# Side-chain replacements in an antibody against a DUF2693 protein

Our target was a bacterial DUF2693 domain-containing protein: MISVNELIENLKKGVVIIEFKKIDTGEIRSMPSTLNPELVPSSSRILNISSASDTIMVWSMDKEAWRDIRVSTIIKWSIR

We started from this antibody Fv, numbered sequentially along each chain: VH: QITLKESGPTLVKPTQTLTLTCTVSGFSLSFYTVNWIRQPPGKALEWLGVIYVFGFKEYNAAFMSRLTITKDNSKNQVVLTMNNMDPVDTATYYCARHEPDGDSIFFDYWGQGTLVTVSS VL: DIQMTQSPSSLSASVGDRVTITCKASQDIYDDLAWYQQKPGKAPKLLIYDASKRFTGVPDRFSGSGYGTDFTFTISSLQPEDIATYFCQQYKTAPYTFGQGTKLEIK

Predicted starting complex, target first:
């Protein structure tokens, strides 16, 4: 079971690689993600982002966009 | 069965505010995201914006000054509000669900669309 | 914004023909591309996602290929029910943009 609080703490520090399984296709995605405002373009920064225990909002480094990820689909995560 | 249905006025006068409601069934708005997309007659589709699970909103910059998207999870509704309508805003308006994995923004289920005509 | 340019804008083909439509992105979108079918008066229907993967229930005569900026959609053997407008959509970066469409008619 993924610790959402630990994941969020590490996302705030830098880049976290989140590995998750897409619900409809079954494909595995490894997404470099962050909640560190220094790593988000100034025009795209969002203040006071909140997450729930079942969904997290992250900045996707390779999509260059905000994404919400369902916690139930997360296989693992690691620090880059 | 997954369905989305747009409802609201079909005729709006210039300068008026358009409000459209997307009512969904077969999935939860606390888990899936709904987008608004429009198609002017004979032209390409235009993505308008999205409201995410936590209420965060992302709008196409071309419309963001007059566009608001809200939702009510308990009513299974996503609402589009667009101020200061102009005849060039005449289009079929769709709501569409994107793939739920947080990675892909292709639209797997669409409403039937509602034609909104803006004229005097 | 990423512009999506389709060719041709229209074409006419016979039943059984191989049909090819192209889509070009103004910048690298990797494989973040979908293809849709839209019949008159109907909502778009998703056919291909991630440039080359068929969506559930889509006949195997529909296929896609490409990576980066140049993409191809193919109907291997045209059927009468394939009369529609076809268009691509990129989803690498918001705003998510669509091609202007290709109207396909049967001779």
């Amino acid at each position: 079971m993924i610790s959402v609080n630990e994941l969020i703490e590490n996302l705030k520090k830098g880049v976290v690689i989140i590995e998750f399984k897409k619900i409809d296709t079954g494909e595995i995605r490894s997404m470099p993600s962050t909640l560190n405002p220094e790593l988000v373009p100034s025009s795209s920064r969002i203040l006071n982002i909140s997450s729930a225990s079942d969904t997290i909002m992250v900045w996707s480094m390779d999509k260059e966009a905000w994404r919400d990820i369902r916690v139930s689909t997360i296989i693992k995560w690691s620090i880059r | 069965q997954i369905t989305l249905k747009e409802s609201g006025p079909t005729l709006v006068k210039p300068t008026q505010t358009l409000t459209l409601t997307c009512t969904v069934s077969g999935f939860s708005l606390s888990f899936y995201t709904v987008n608004w997309i429009r198609q002017p007659p004979g032209k390409a589709l235009e993505w308008l914006g999205v409201i995410y699970v936590f209420g965060f909103k992302e709008y196409n910059a071309a419309f963001m000054s007059r566009l608001t998207i809200t939702k009510d999870n308990s009513k299974n509704q996503v609402v589009l509000t667009m101020n200061n309508m102009d005849p060039v805003d005449t289009a079929t308006y769709y709501c569409a669900r994107h793939e739920p994995d947080g990675d892909s923004i292709f639209f797997d289920y669409w409403g039937q669309g509602t034609l909104v005509t803006v004229s005097s | 914004d990423i512009q999506m340019t389709q060719s041709p804008s229209s074409l006419s083909a016979s039943v059984g023909d191989r049909v090819t439509i192209t889509c070009k992105a103004s910048q690298d979108i990797y494989d973040d591309l979908a293809w849709y079918q839209q019949k008159p008066g109907k909502a778009p229907k998703l056919l291909i996602y991630d440039a080359s993967k068929r969506f559930t229930g889509v006949p195997d005569r529909f296929s896609g290929s490409g990576y980066g900026t140049d993409f191809t959609f193919t109907i291997s053997s045209l059927q009468p029910e394939d009369i529609a407008t076809y268009f691509c959509q990129q989803y690498k970066t918001a705003p998510y943009t669509f091609g202007q469409g290709t109207k396909l008619e049967i001779k």

All the structures and outcomes here were computed, and none was checked at the bench.

## Light K92A

We began with light K92A. The lysine only grazed target D62, K63 and R67.

The mutant's predicted grip on the target loosened, so the start remained our working design. The complex could not be placed reliably, and such faint original contacts offered little explanation.

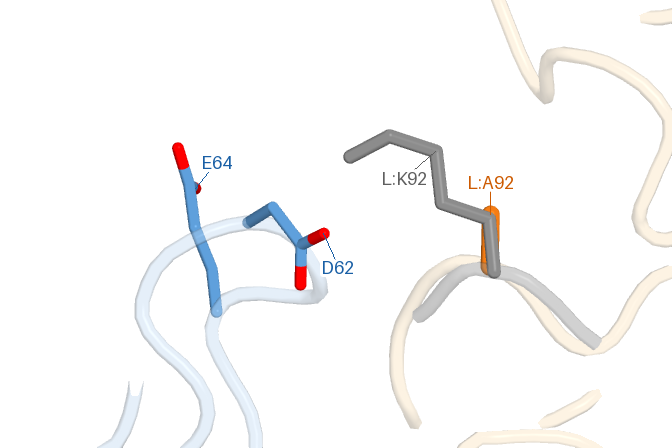
Light K92A near target D62 and E64, with the old side chain in gray, the new in orange and target residues in blue. Dashes in these pictures mark polar contacts in a single prediction; a bond that most other predictions lack is treated as absent in the text.

## Heavy D101L

Next came heavy D101L, in CDR-H3, where the aspartate rested against target F20 and K22.

Predicted affinity fell, and we kept the aspartate. No trustworthy pose emerged, but a negative charge beside a lysine may have been useful.

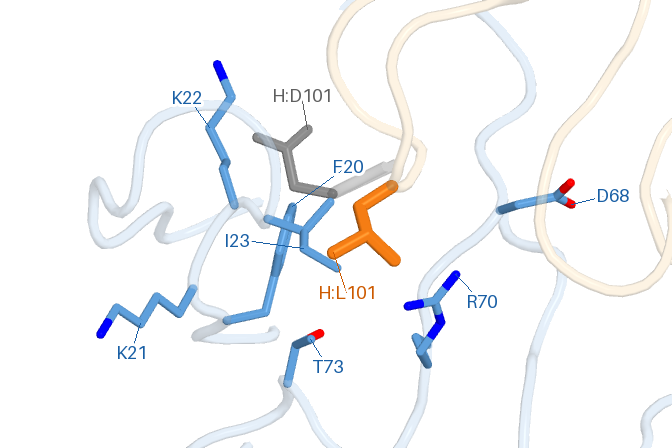
Heavy D101L among target residues including F20, K22 and I23.

## Heavy D101M

What about heavy D101M, with flexible methionine replacing that same aspartate beside target F20 and K22?

In the model, this left the antibody worse at binding, again without a dependable pose. Both hydrophobic replacements had lost ground, suggesting a preference for a small polar or acidic residue.

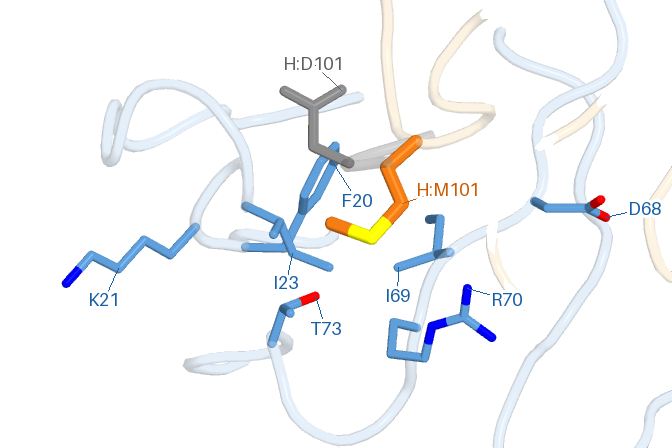
Heavy D101M among target residues including F20, I23 and R70.

## Heavy F56L

Heavy F56L took us to CDR-H2, where the ring lay against target I46, M57 and W66.

The computed outcome was no real change in binding, so phenylalanine stayed. Leucine lost target W66 but still reached I46 and M57, apparently covering enough of this hydrophobic patch.

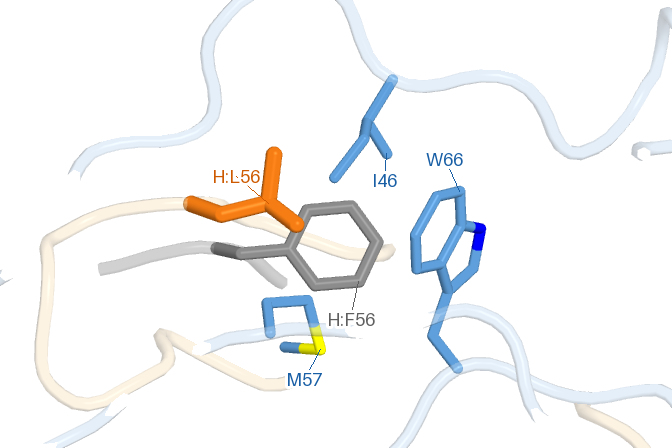
Heavy F56L with target I46, M57 and W66.

## Heavy Y52F

Heavy Y52F removed the hydroxyl from a tyrosine that leaned on target M57 and D68.

The modelled grip neither tightened nor loosened, and we kept tyrosine. Phenylalanine only brushed target W66 and D68, but a new salt bridge between light K92 and target E64 may have compensated.

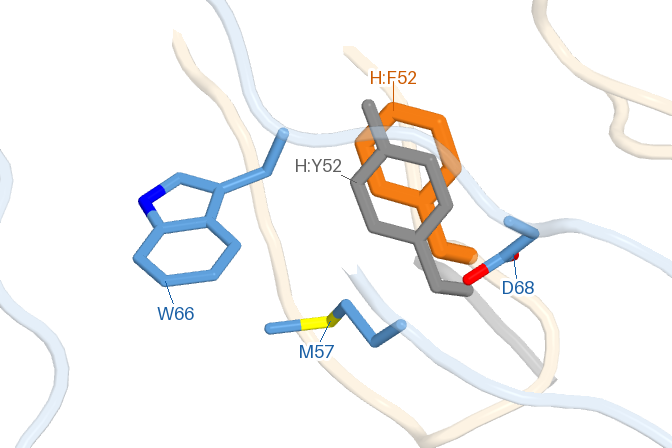
Heavy Y52F with target M57, W66 and D68.

## Heavy P100E

Heavy P100E replaced a proline that touched target I23 and hydrogen-bonded through its backbone to target R70.

Predicted affinity was reduced, so proline stayed. The pose was too uncertain to read, though proline's rigidity may have held CDR-H3 in shape for that backbone bond.

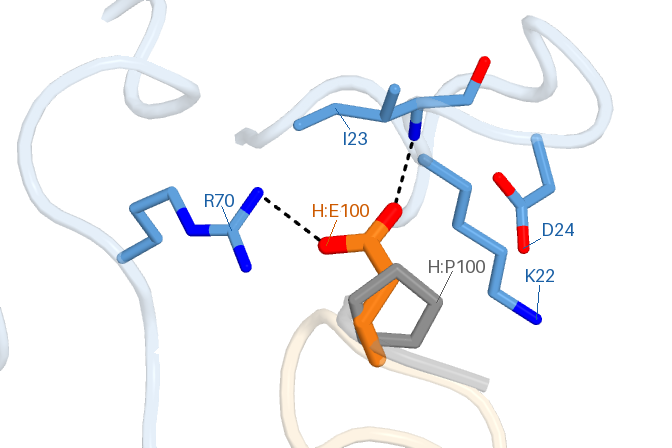
Heavy P100E near target K22, I23, D24 and R70.

## Heavy F54S

Heavy F54S exchanged a large ring for a small polar side chain. The ring had pressed against target S51, A52 and T55.

In the model, this left the antibody far better at binding, and the mutant became our working design. Serine only skimmed target S53, T55 and M57. Elsewhere, heavy E99 gained a salt bridge to target R70 and heavy P100 met target D68, while heavy R97 lost its bridge to target D24. Perhaps the ring had crowded this largely polar stretch, and removing it let CDR-H3 settle.

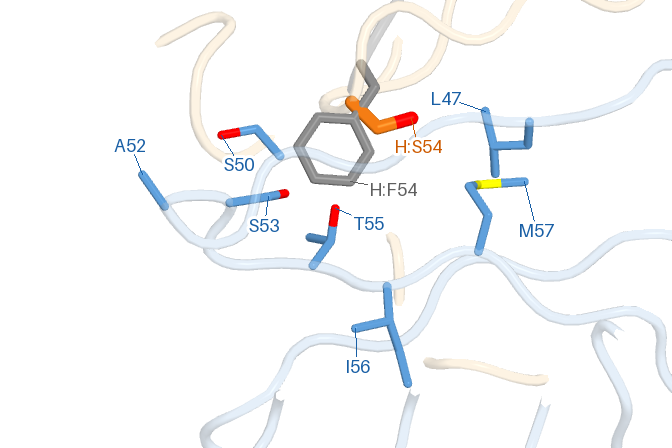
Heavy F54S among target residues including A52, S53, T55 and M57.

## Light K53Y

On that background came light K53Y, in CDR-L2. The lysine touched target T25 and formed a salt bridge with E27.

The outcome was a predicted gain in binding, and we carried tyrosine forward. It gave up the bridge but stayed on target T25, while heavy S104 and light Y49 gained hydrogen bonds to target D24. A broad ring probably fitted against this loop better.

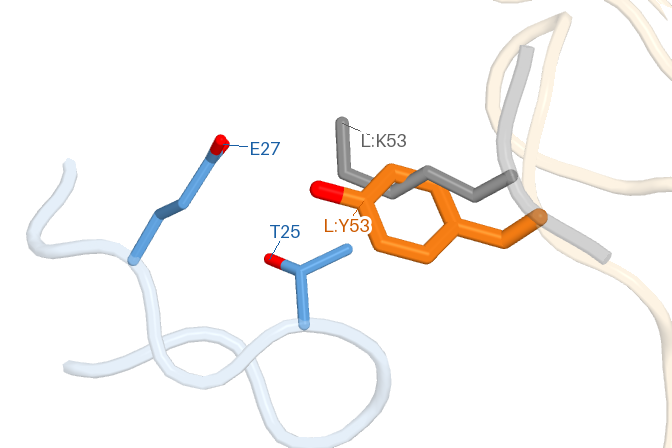
Light K53Y with target T25 and E27.

## Heavy Y52K

Heavy Y52K put a positive charge where tyrosine contacted target M57 and D68.

The predicted grip loosened sharply, and we set the mutant aside. Lysine touched target D68 without forming a salt bridge, and lost M57. A nearby opposite charge was apparently no substitute for tyrosine's fit.

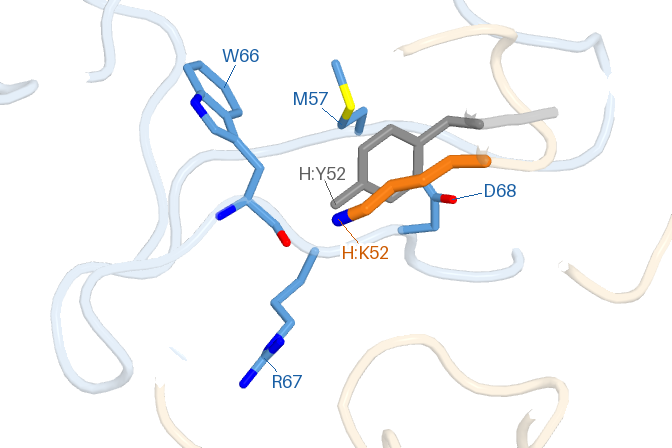
Heavy Y52K with target M57, W66, R67 and D68.

## Heavy E58K

Heavy E58K reversed the charge of a residue that scarcely reached target W66.

Computed affinity dropped steeply, so glutamate stayed. Lysine found no lasting partner, heavy Y52 lost target M57, and light Y30 and Y49 lost hydrogen bonds to the target backbone. Glutamate may have helped position its neighbours despite making little contact itself.

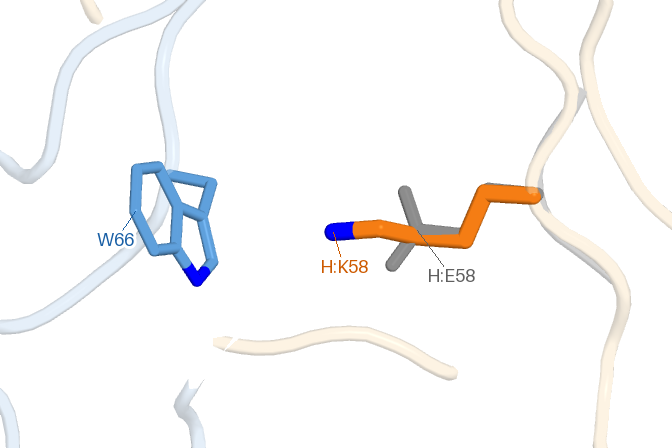
Heavy E58K near target W66, with the old binder superimposed on the new pose.

## Light Y53F

Light Y53F took the hydroxyl off our recently introduced tyrosine, which sat against target T25.

In the model, the antibody bound no better and no worse, and tyrosine remained. Phenylalanine kept the contact, supporting the idea that the ring was what mattered.

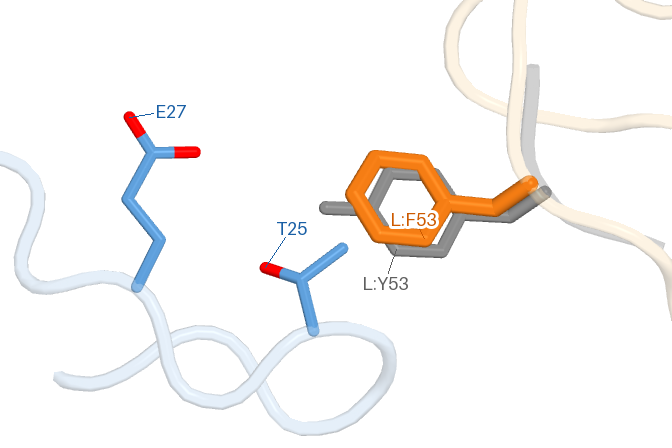
Light Y53F with target T25 and E27.

## Heavy I105V

Heavy I105V trimmed one carbon from a side chain resting on target R67.

The computed outcome was a gain in binding, and valine joined the working design. It still met target R67, while heavy S104 and light Y49 lost their hydrogen bonds to target D24. The contacts did not explain the gain, though a smaller residue may have eased the fit.

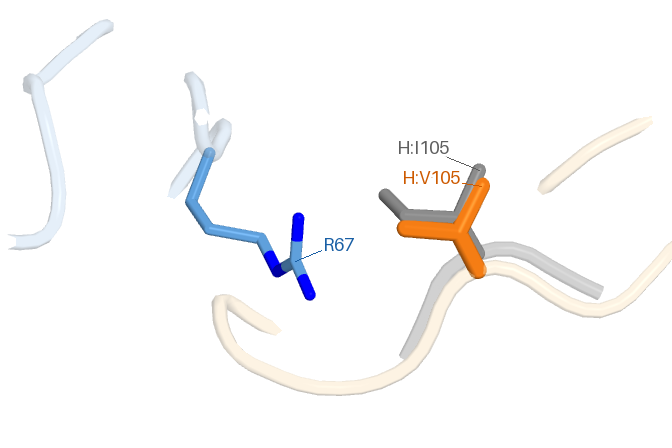
Heavy I105V beside target R67.

## Heavy S30N

Heavy S30N enlarged a CDR-H1 serine that made only glancing contact with target D54.

The predicted grip was neither tighter nor looser, so serine stayed. Asparagine made the same faint contact, suggesting a position too peripheral for this replacement to matter.

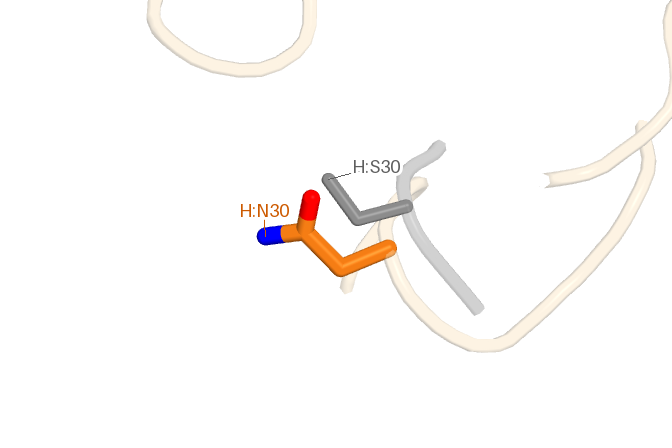
Heavy S30N, with no target residue near enough to draw.

## Heavy Y52F on the updated background

We then revisited heavy Y52F, now alongside heavy S54, heavy V105 and light Y53. Tyrosine still lay against target M57 and D68.

Predicted affinity was greatly reduced, and tyrosine stayed. Phenylalanine kept both partners, although heavy F31 lost target D54 and heavy P100 lost target T55. The contacts gave no clear reason; perhaps the hydroxyl mattered more once the interface had shifted. Either way, the earlier neutral result had not transferred.

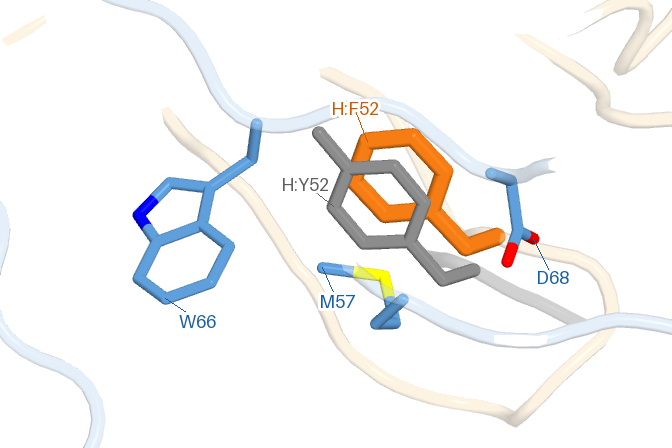
Heavy Y52F with target M57, W66 and D68.

## Heavy F56P

Heavy F56P replaced a ring that by now covered target I46, I49 and M57.

In the model, this left the antibody worse at binding, so phenylalanine remained. Proline reached the same residues, but heavy V105 lost target R67. Since leucine had been tolerated earlier, proline's smaller surface or constrained backbone seemed a likelier cause than lost aromaticity.

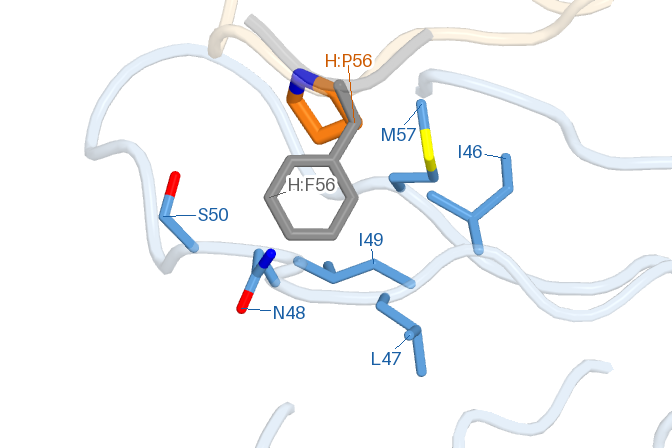
Heavy F56P among target residues including I46, I49 and M57.

## Heavy T33N

Heavy T33N changed a CDR-H1 threonine that only just reached target D68.

The predicted outcome was a gain in binding, and we kept it. Asparagine hydrogen-bonded to target D68, and heavy P100 gained a backbone-to-backbone bond with target R70. The amide's longer reach probably helped anchor this strand.

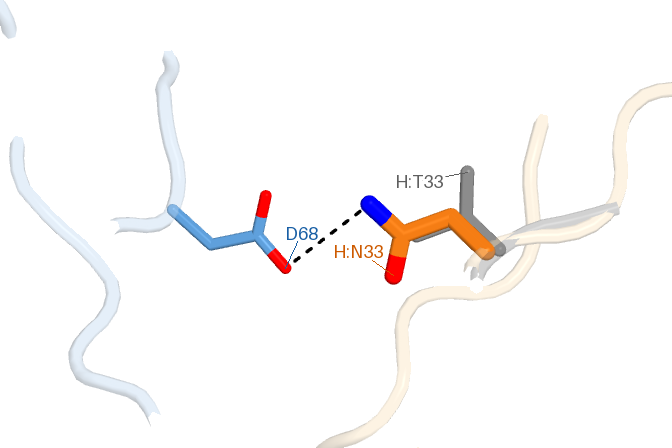
Heavy T33N beside target D68.

## What the predictions favored

Our best design combined heavy T33N, F54S and I105V with light K53Y. It had a confidently modelled interface and was predicted to bind far better than the start: VH: QITLKESGPTLVKPTQTLTLTCTVSGFSLSFYNVNWIRQPPGKALEWLGVIYVSGFKEYNAAFMSRLTITKDNSKNQVVLTMNNMDPVDTATYYCARHEPDGDSVFFDYWGQGTLVTVSS VL: DIQMTQSPSSLSASVGDRVTITCKASQDIYDDLAWYQQKPGKAPKLLIYDASYRFTGVPDRFSGSGYGTDFTFTISSLQPEDIATYFCQQYKTAPYTFGQGTKLEIK

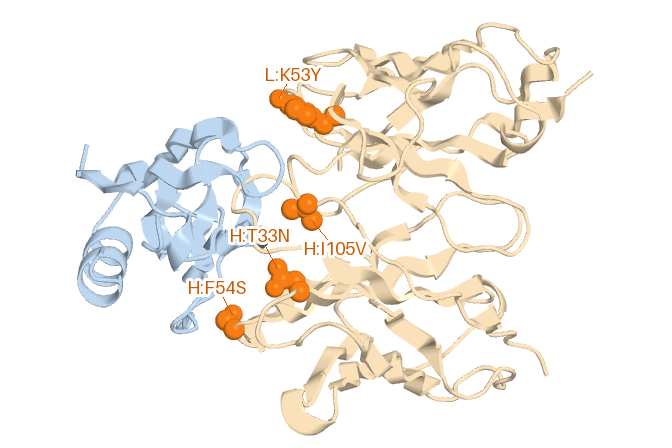
The final complex, with the target in pale blue, the binder in pale orange and changed side chains as orange spheres.

So what did this target want? The predictions favored hydrogen bonds to its strand at D68 and R70, from an amide at heavy 33 and the backbones of heavy F31, P100 and G102. Acidic residues met its positive charges: heavy E99 paired with target R70, and heavy D103 with target K22, R29 and K63.

They also favored tyrosine at heavy 52 and a sizeable hydrophobic residue at heavy 56 around target M57, small serine at heavy 54, valine at heavy 105 against target R67, and an aromatic ring at light 53 against target T25.

The choices to avoid, in these predictions, were a bulky ring at heavy 54, lysine at heavy 52 or 58, proline at heavy 56, hydrophobic replacements of heavy D101, glutamate for heavy P100, alanine for light K92 and, in the later background, removing the hydroxyl of heavy Y52.